The target is the Mpv17-like protein of Fabrea salina, possibly a single domain of it.

Target sequence: MASAIWKSYCKLLDRRPIFTQVVSGAVLTWFADWVSQTYLEDEAKYDKRRGAVLAAYGGIEVPLEGMFWFPFLEKVVGHSNQLGSVIKKTVLDQFLFTPCEVFVFMKWTNSLESREETFSEKLKRDFSITLMGIYTMWIPLSFATFMLVPLRFRAVFGCFCDLFSDTFMAFAAHNDLQTKLKKYFS

Starting minibinder sequence: PSKGQRLFIRLEEYMRELQQRSADTIFDGIKNGESQEELQRKFADAAFETFSEMFEDVLEIIAQ

A model of the two together, with the target as the first chain:
């Protein structure tokens, strides 16, 4: 059963790559936010607008990676799976693309949701710690992506790996990260 | 521990397990002289298994 579902998903990805990436990104980012709101935050009521904002972000970001960023890296660095090539792609992905992505994510959520603080305040407080959290999760997996995952699957692999990091990002975007994590886990 | 703590921990374990299985695939492939296609297939199987186990555990935690 699981193998048949996977085969159908792969067929859909091959036939409709943009659609599959949009749907996968939107659904999984929405789910990660739902976990954050329901179980990690002390929310009295689920915020549907926040869920929609995060779903829209995921539905744009995943096909952006799959149709543009990852193919761009292959074009610029090369198709080689040699260690030097993989390291170059990993460095560009983690030290150029990822900081931009975290920045854009914070701006996206701050601009499209009702907010109590300015974007500048959120950025100054949380950007560095959020980025460091992402690096602990993603530097090894970014290397594995470029070493072990064929180009056509890289964005969706990232999408499925992202369930934890998207949950973390949803939490980080909507909370004072240092204060809330300390209280929650102390 | 709360459901939230258990979910957070399980999801973190999932990412760490993926990291470990990717390293295992690379090192075993080097040791055995495996082709790139064999590495990719082995890792796809490993990743699918890891995701499936994580997803089942998440659903069980939510259901409790």
């Amino acid at each position: 059963m699981a193998s048949a579902i996977w085969k159908s998903y792969c067929k859909l990805l091959d036939r409709r790559p943009i659609f599959t990436q949009v749907v996968s990104g939107a659904v999984l980012t929405w789910f990660a936010d739902w976990v954050s709101q329901t179980y990690l935050e002390d929310e009295a009521k689920y915020d549907k607008r926040r869920g929609a904002v995060l779903a829209a972000y995921g539905g744009i970001e995943v096909p952006l990676e799959g149709m543009f960023w990852f193919p761009f890296l292959e074009k610029v660095v090369g198709h080689s799976n040699q260690l030097g090539s993989v390291i170059k792609k990993t460095v560009l992905d983690q030290f150029l693309f990822t900081p931009c992505e975290v920045f854009v994510f914070m701006k996206w959520t701050n601009s499209l949701e009702s907010r109590e603080e300015t974007f500048s305040e959120k950025l100054k407080r949380d950007f560095s710690i959020t980025l460091m959290g992402i690096y602990t999760m993603w530097i090894p997996l970014s290397f594995a992506t470029f070493m072990l995952v064929p180009l056509r699957f890289r964005a969706v692999f990232g999408c499925f790996c992202d369930l934890f990091s998207d949950t973390f990002m949803a939490f980080a975007a909507h909370n004072d990260l240092q204060t809330k994590l300390k209280k929650y886990f102390s | 521990p709360s459901k939230g703590q258990r979910l957070f921990i399980r999801l973190e374990e999932y990412m760490r397990e993926l990291q470990q299985r990717s390293a295992d695939t690379i090192f075993d492939g080097i040791k055995n002289g495996e082709s790139q296609e064999e590495l990719q297939r082995k890792f796809a199987d490993a990743a699918f298994e890891t995701f499936s186990e994580m997803f089942e555990d998440v659903l069980e935690i939510i259901a409790q």

All structures here are computed, and the effect of each mutation is inferred from the predicted interface rather than measured.

Step 1 is p.Phe43Trp. One would expect this variant to bind more weakly than the working design, at this point the starting sequence. In the binder's second helix, Phe43 rests against target Leu148, Val149 and Phe157. Tryptophan keeps Leu148 and Phe157 but loses Val149, suggesting that the larger ring fits less well. New contacts from binder Leu11 and Leu18 do not make up the difference, and Phe43 stays.

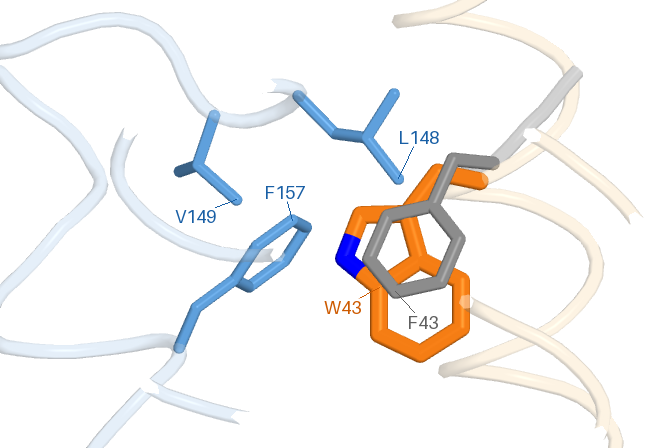
Binder p.Phe43Trp beside target Leu148, Val149 and Phe157, with the old side chain in gray, the new one in orange and target residues in blue. These views use one predicted model apiece and draw its polar contacts as dashes; the text follows the consensus of the predictions, so the two can differ.

Step 2 is p.Phe43Met. Set against the working design, this variant is a much weaker predicted binder. The model can no longer place it reliably on the target, so there are no new contacts to read. Methionine is hydrophobic but flexible; together with the tryptophan result, this suggests that the site prefers a rigid ring of phenylalanine's size. Phe43 is kept.

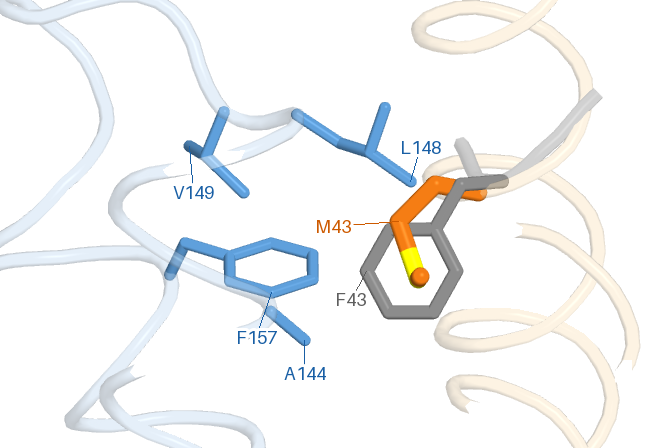
Binder p.Phe43Met with target Ala144, Leu148, Val149 and Phe157.

Step 3 is p.Ser22Val. In this variant, the modelled association with the target is far weaker than in the working design. Ser22, in the first helix, only grazes target Ala144 and Leu148, and with valine no dependable binding arrangement emerges. A β-branched side chain may crowd this spot, and it also suits helices poorly. The mutation is dropped.

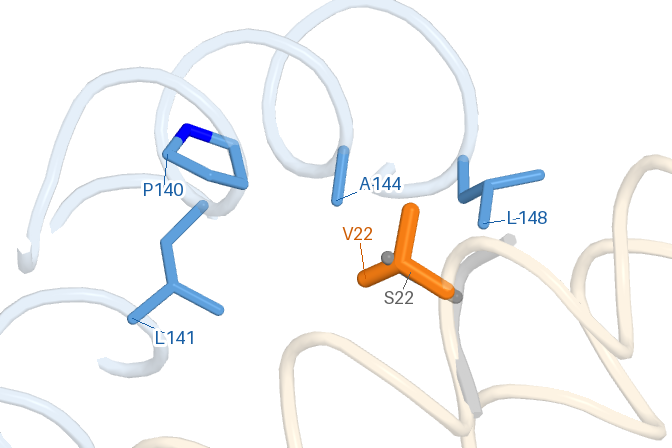
Binder p.Ser22Val with target Pro140, Leu141, Ala144 and Leu148.

Step 4 tries p.Leu7Glu; predicted binding drops sharply. Leu7, near the start of the first helix, lies against target Tyr39, whereas the glutamate variant has no well-defined position on the target. Trading a nonpolar contact for a charge that is costly to remove from water is a plausible cause. Leu7 stays.

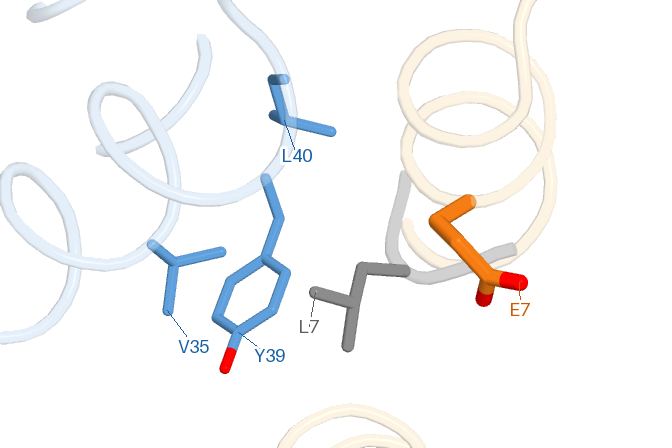
Binder p.Leu7Glu with target Val35, Tyr39 and Leu40.

Step 5 is p.Ser22Ala. One would expect this variant to bind more tightly than the working design. Like serine, alanine only brushes target Ala144 and Leu148. The contacts change elsewhere: binder Phe51 gains target Trp6, Phe157 and Cys161, while binder Leu18 loses Cys161. Alanine favors helices and sheds a hydroxyl from nonpolar surroundings without adding valine's bulk, which may let the binder settle better. The mutation joins the working design.

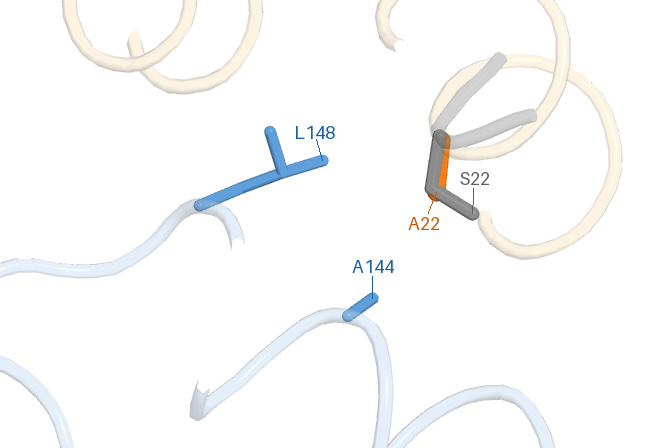
Binder p.Ser22Ala with target Ala144 and Leu148.

Step 6 is p.Gln36Ile. Set against the new working design, this variant is a weaker predicted binder. Gln36, in the second helix, touches target Asn81 and hydrogen-bonds to the backbone of target Met147. Isoleucine keeps the first contact but has no polar group for the second. Binder Thr25 also leaves target Leu148, and binder Phe51 and Ser52 lose their packing and hydrogen bond, respectively, with target Trp6. The cost therefore need not be local. Gln36 stays.

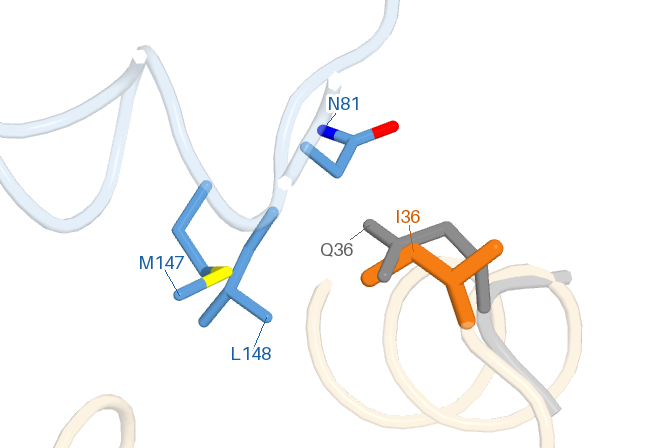
Binder p.Gln36Ile with target Asn81, Met147 and Leu148.

Step 7 is p.Glu12Gln. In this variant, the computed interaction with the target is far weaker than in the working design. Both side chains lie against target Phe164 from the first helix, so the local contacts do not explain the drop. Binder Phe51 and Ser52 again lose target Trp6, for no evident reason. Glu12 is kept.

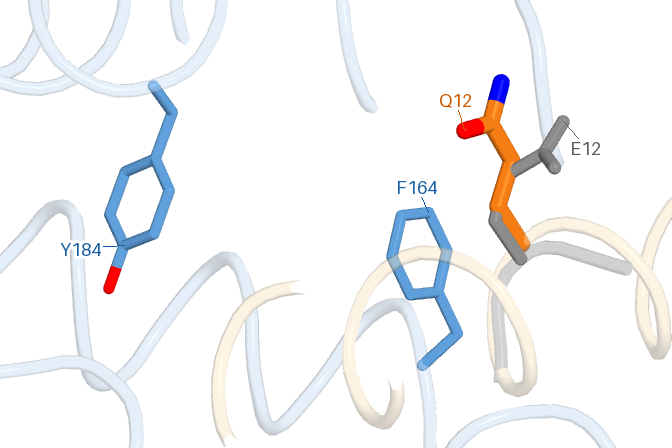
Binder p.Glu12Gln with target Phe164 and Tyr184.

Step 8 tries p.Ala22Gln; binding falls steeply in the model. Alanine sits lightly by target Ala144 and Leu148, but the glutamine variant cannot be placed with any certainty. Glutamine is comfortable in helices, so lack of room is the simplest explanation shared with valine: position 22 appears to need a very small side chain. Ala22 stays.

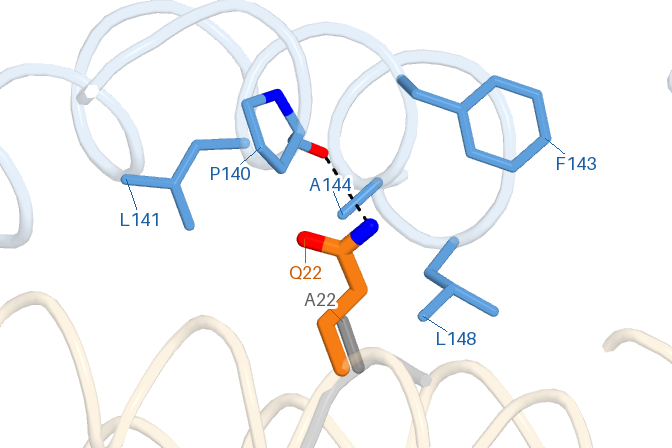
Binder p.Ala22Gln with target Pro140, Leu141, Phe143, Ala144 and Leu148.

Step 9 is p.Ile62Met. One would expect this variant to bind more weakly than the working design. At the end of the second helix, both residues contact target Trp34 and Tyr39. The losses are distant: binder Met15 leaves target Cys161, and binder Phe51 and Ser52 leave target Trp6. The stiffer isoleucine may steady the helix against the target, though the contacts do not establish this. Ile62 is kept.

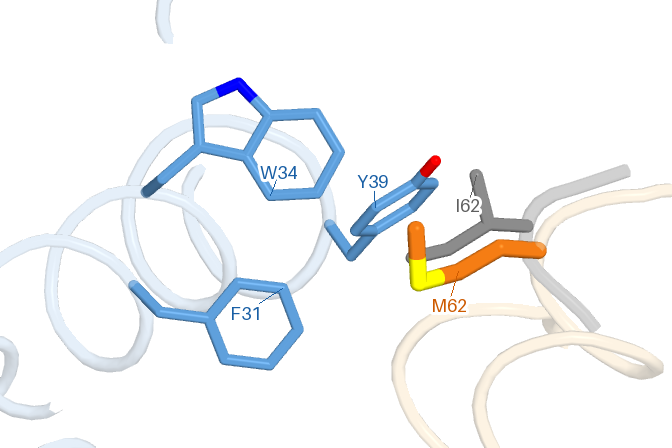
Binder p.Ile62Met with target Phe31, Trp34 and Tyr39.

Step 10 is p.Leu11Ile. Set against the working design, this variant is a weaker predicted binder. Leu11, in the first helix, meets target Phe164 and Thr167; isoleucine keeps Phe164 but exchanges Thr167 for Leu163. Binder Leu18 and Phe48 gain contacts, while binder Met15 loses target Phe164 and the links from Phe51 and Ser52 to target Trp6 disappear. Since the two residues are isomers, branching close to the backbone is the likely source of the rearrangement. Leu11 stays.

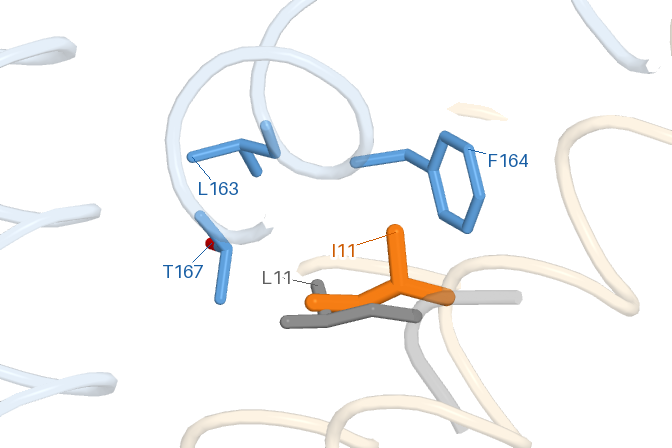
Binder p.Leu11Ile with target Leu163, Phe164 and Thr167.

Step 11 is p.Phe51Gln. In this variant, the modelled hold on the target is weaker than in the working design. From the second helix, Phe51 reaches target Trp6, Phe157, Phe160 and Cys161, while glutamine retains only Phe160. A polar amide is probably a poor substitute for a ring on this largely aromatic surface, and gains at binder Leu7, Tyr14 and Leu18 do not compensate. Phe51 is kept.

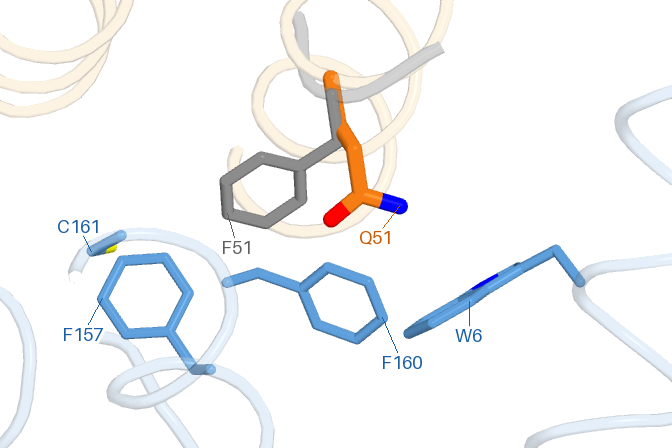
Binder p.Phe51Gln with target Trp6, Phe157, Phe160 and Cys161.

Step 12 tries p.Phe55His; predicted binding drops greatly. Phe55, a turn further along the helix, nestles against target Leu28, Phe160 and Leu163. Histidine makes no consistent contact, and neighboring binder Phe51 loses target Trp6 and Phe157. A ring alone seems insufficient here, with the smaller, polar imidazole ill suited to an oily patch. Phe55 stays.

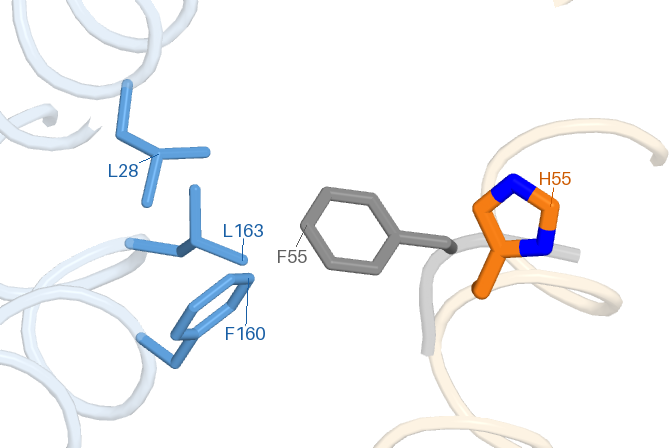
Binder p.Phe55His with target Leu28, Phe160 and Leu163.

Step 13 is p.Tyr14Met. One would expect this variant to bind more tightly than the working design. In the starting complex, Tyr14 of the first helix touches target Phe160 and Cys161 and hydrogen-bonds to the Phe160 backbone, but in the working design it has no lasting contact. Methionine reaches Cys161. In addition, binder Leu7 gains target Val35, and binder Glu12 and Arg16 gain target Met137. A slimmer, flexible, nonpolar side chain may let this helix lie closer. The mutation joins p.Ser22Ala in the working design.

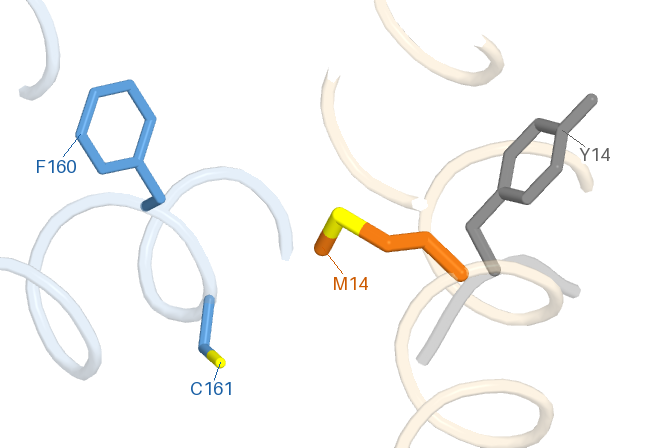
Binder p.Tyr14Met with target Phe160 and Cys161.

Step 14 is p.Ala47Ser. Set against the updated working design, this variant is a roughly equivalent predicted binder. Both small side chains touch target Phe157 from the second helix, so the added hydroxyl appears tolerated without offering anything. Ala47 stays.

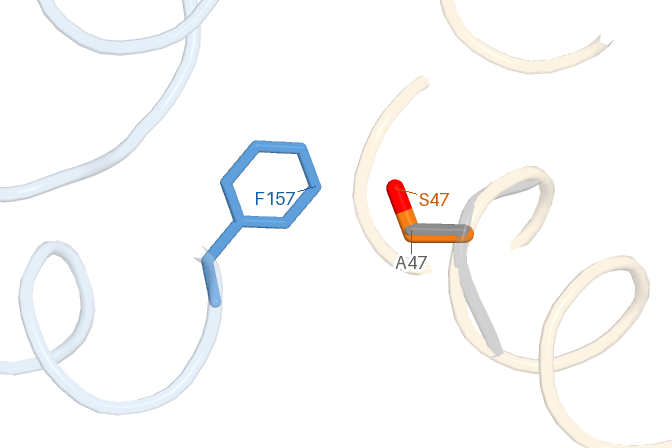
Binder p.Ala47Ser with target Phe157.

Step 15 is p.Gln36Ile, now in the presence of Met14. In this variant, the computed association is about as strong as in the working design. Isoleucine again keeps target Asn81 and gives up the hydrogen bond to target Met147, but the distant losses of step 6 do not recur. That bond thus seems dispensable in this background, and the mutation's cost depends on the rest of the binder. With no gain, Gln36 is kept.

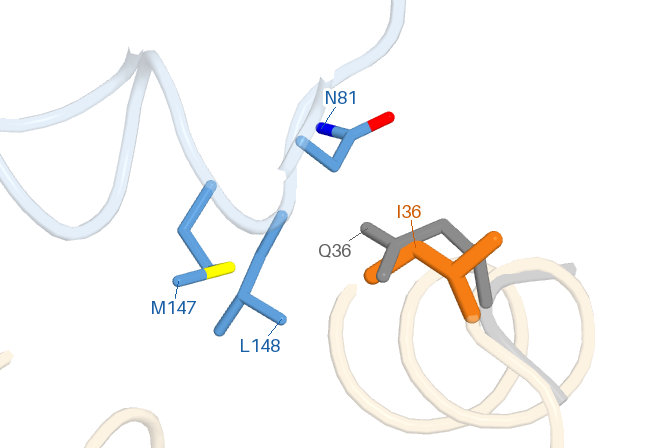
Binder p.Gln36Ile with target Asn81, Met147 and Leu148.

Step 16 tries p.Glu12Ala; binding holds about steady in the model. Glu12 now contacts target Met137 and Phe164, and alanine retains only Phe164. Neither the charge nor the reach to Met137 appears necessary here. This cautions against blaming the glutamine result of step 7 simply on lost charge, although the backgrounds differ. Glu12 stays.

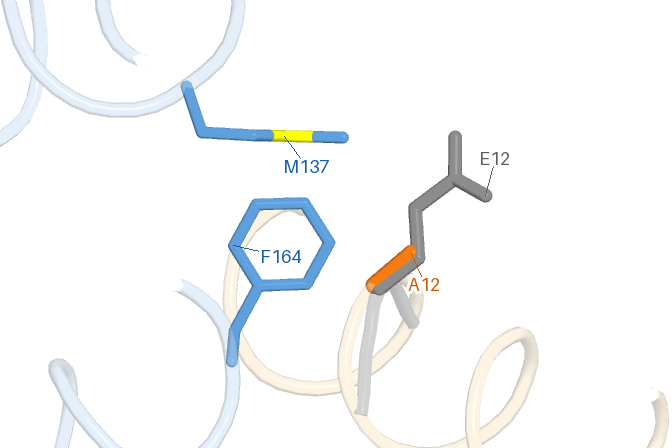
Binder p.Glu12Ala with target Met137 and Phe164.

The best design overall carries p.Tyr14Met and p.Ser22Ala. Its modelled interface is confident, and it is predicted to bind far better than the starting design.

Final sequence: PSKGQRLFIRLEEMMRELQQRAADTIFDGIKNGESQEELQRKFADAAFETFSEMFEDVLEIIAQ

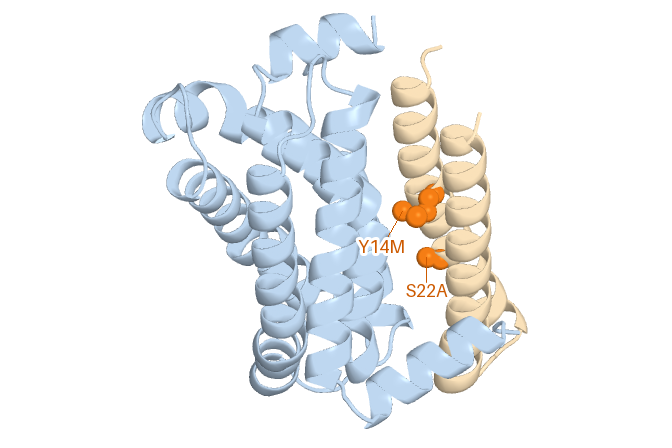
The final complex, with the target in pale blue, the binder in pale orange and the side chains that differ from the start as orange spheres.

For this target, the predictions favor well-fitted nonpolar side chains along both binder helices. On the second helix, they favor phenylalanine at 43 against target Leu148, Val149 and Phe157, at 51 against target Trp6, Phe157, Phe160 and Cys161, and at 55 against target Phe160 and Leu163, with isoleucine at 62 by target Trp34. On the first, they favor leucine at 7 by target Val35 and Tyr39, leucine at 11 by target Phe164, methionine at 14 by target Cys161, and a small alanine at 22. Binder Phe8, Met15, Gln19, Ile26 and Phe48 also contribute contacts, but are untested.

With Met14 present, the predictions tolerate alanine at binder position 12, isoleucine at 36 and serine at 47, each taken singly. They disfavor the polar or charged replacements tried at 7, 51 and 55, bulk at 22, and glutamine at 12. Hydrophobicity alone is not enough: tryptophan or methionine at 43, isoleucine at 11 and methionine at 62 all weaken predicted binding, so shape appears to matter too.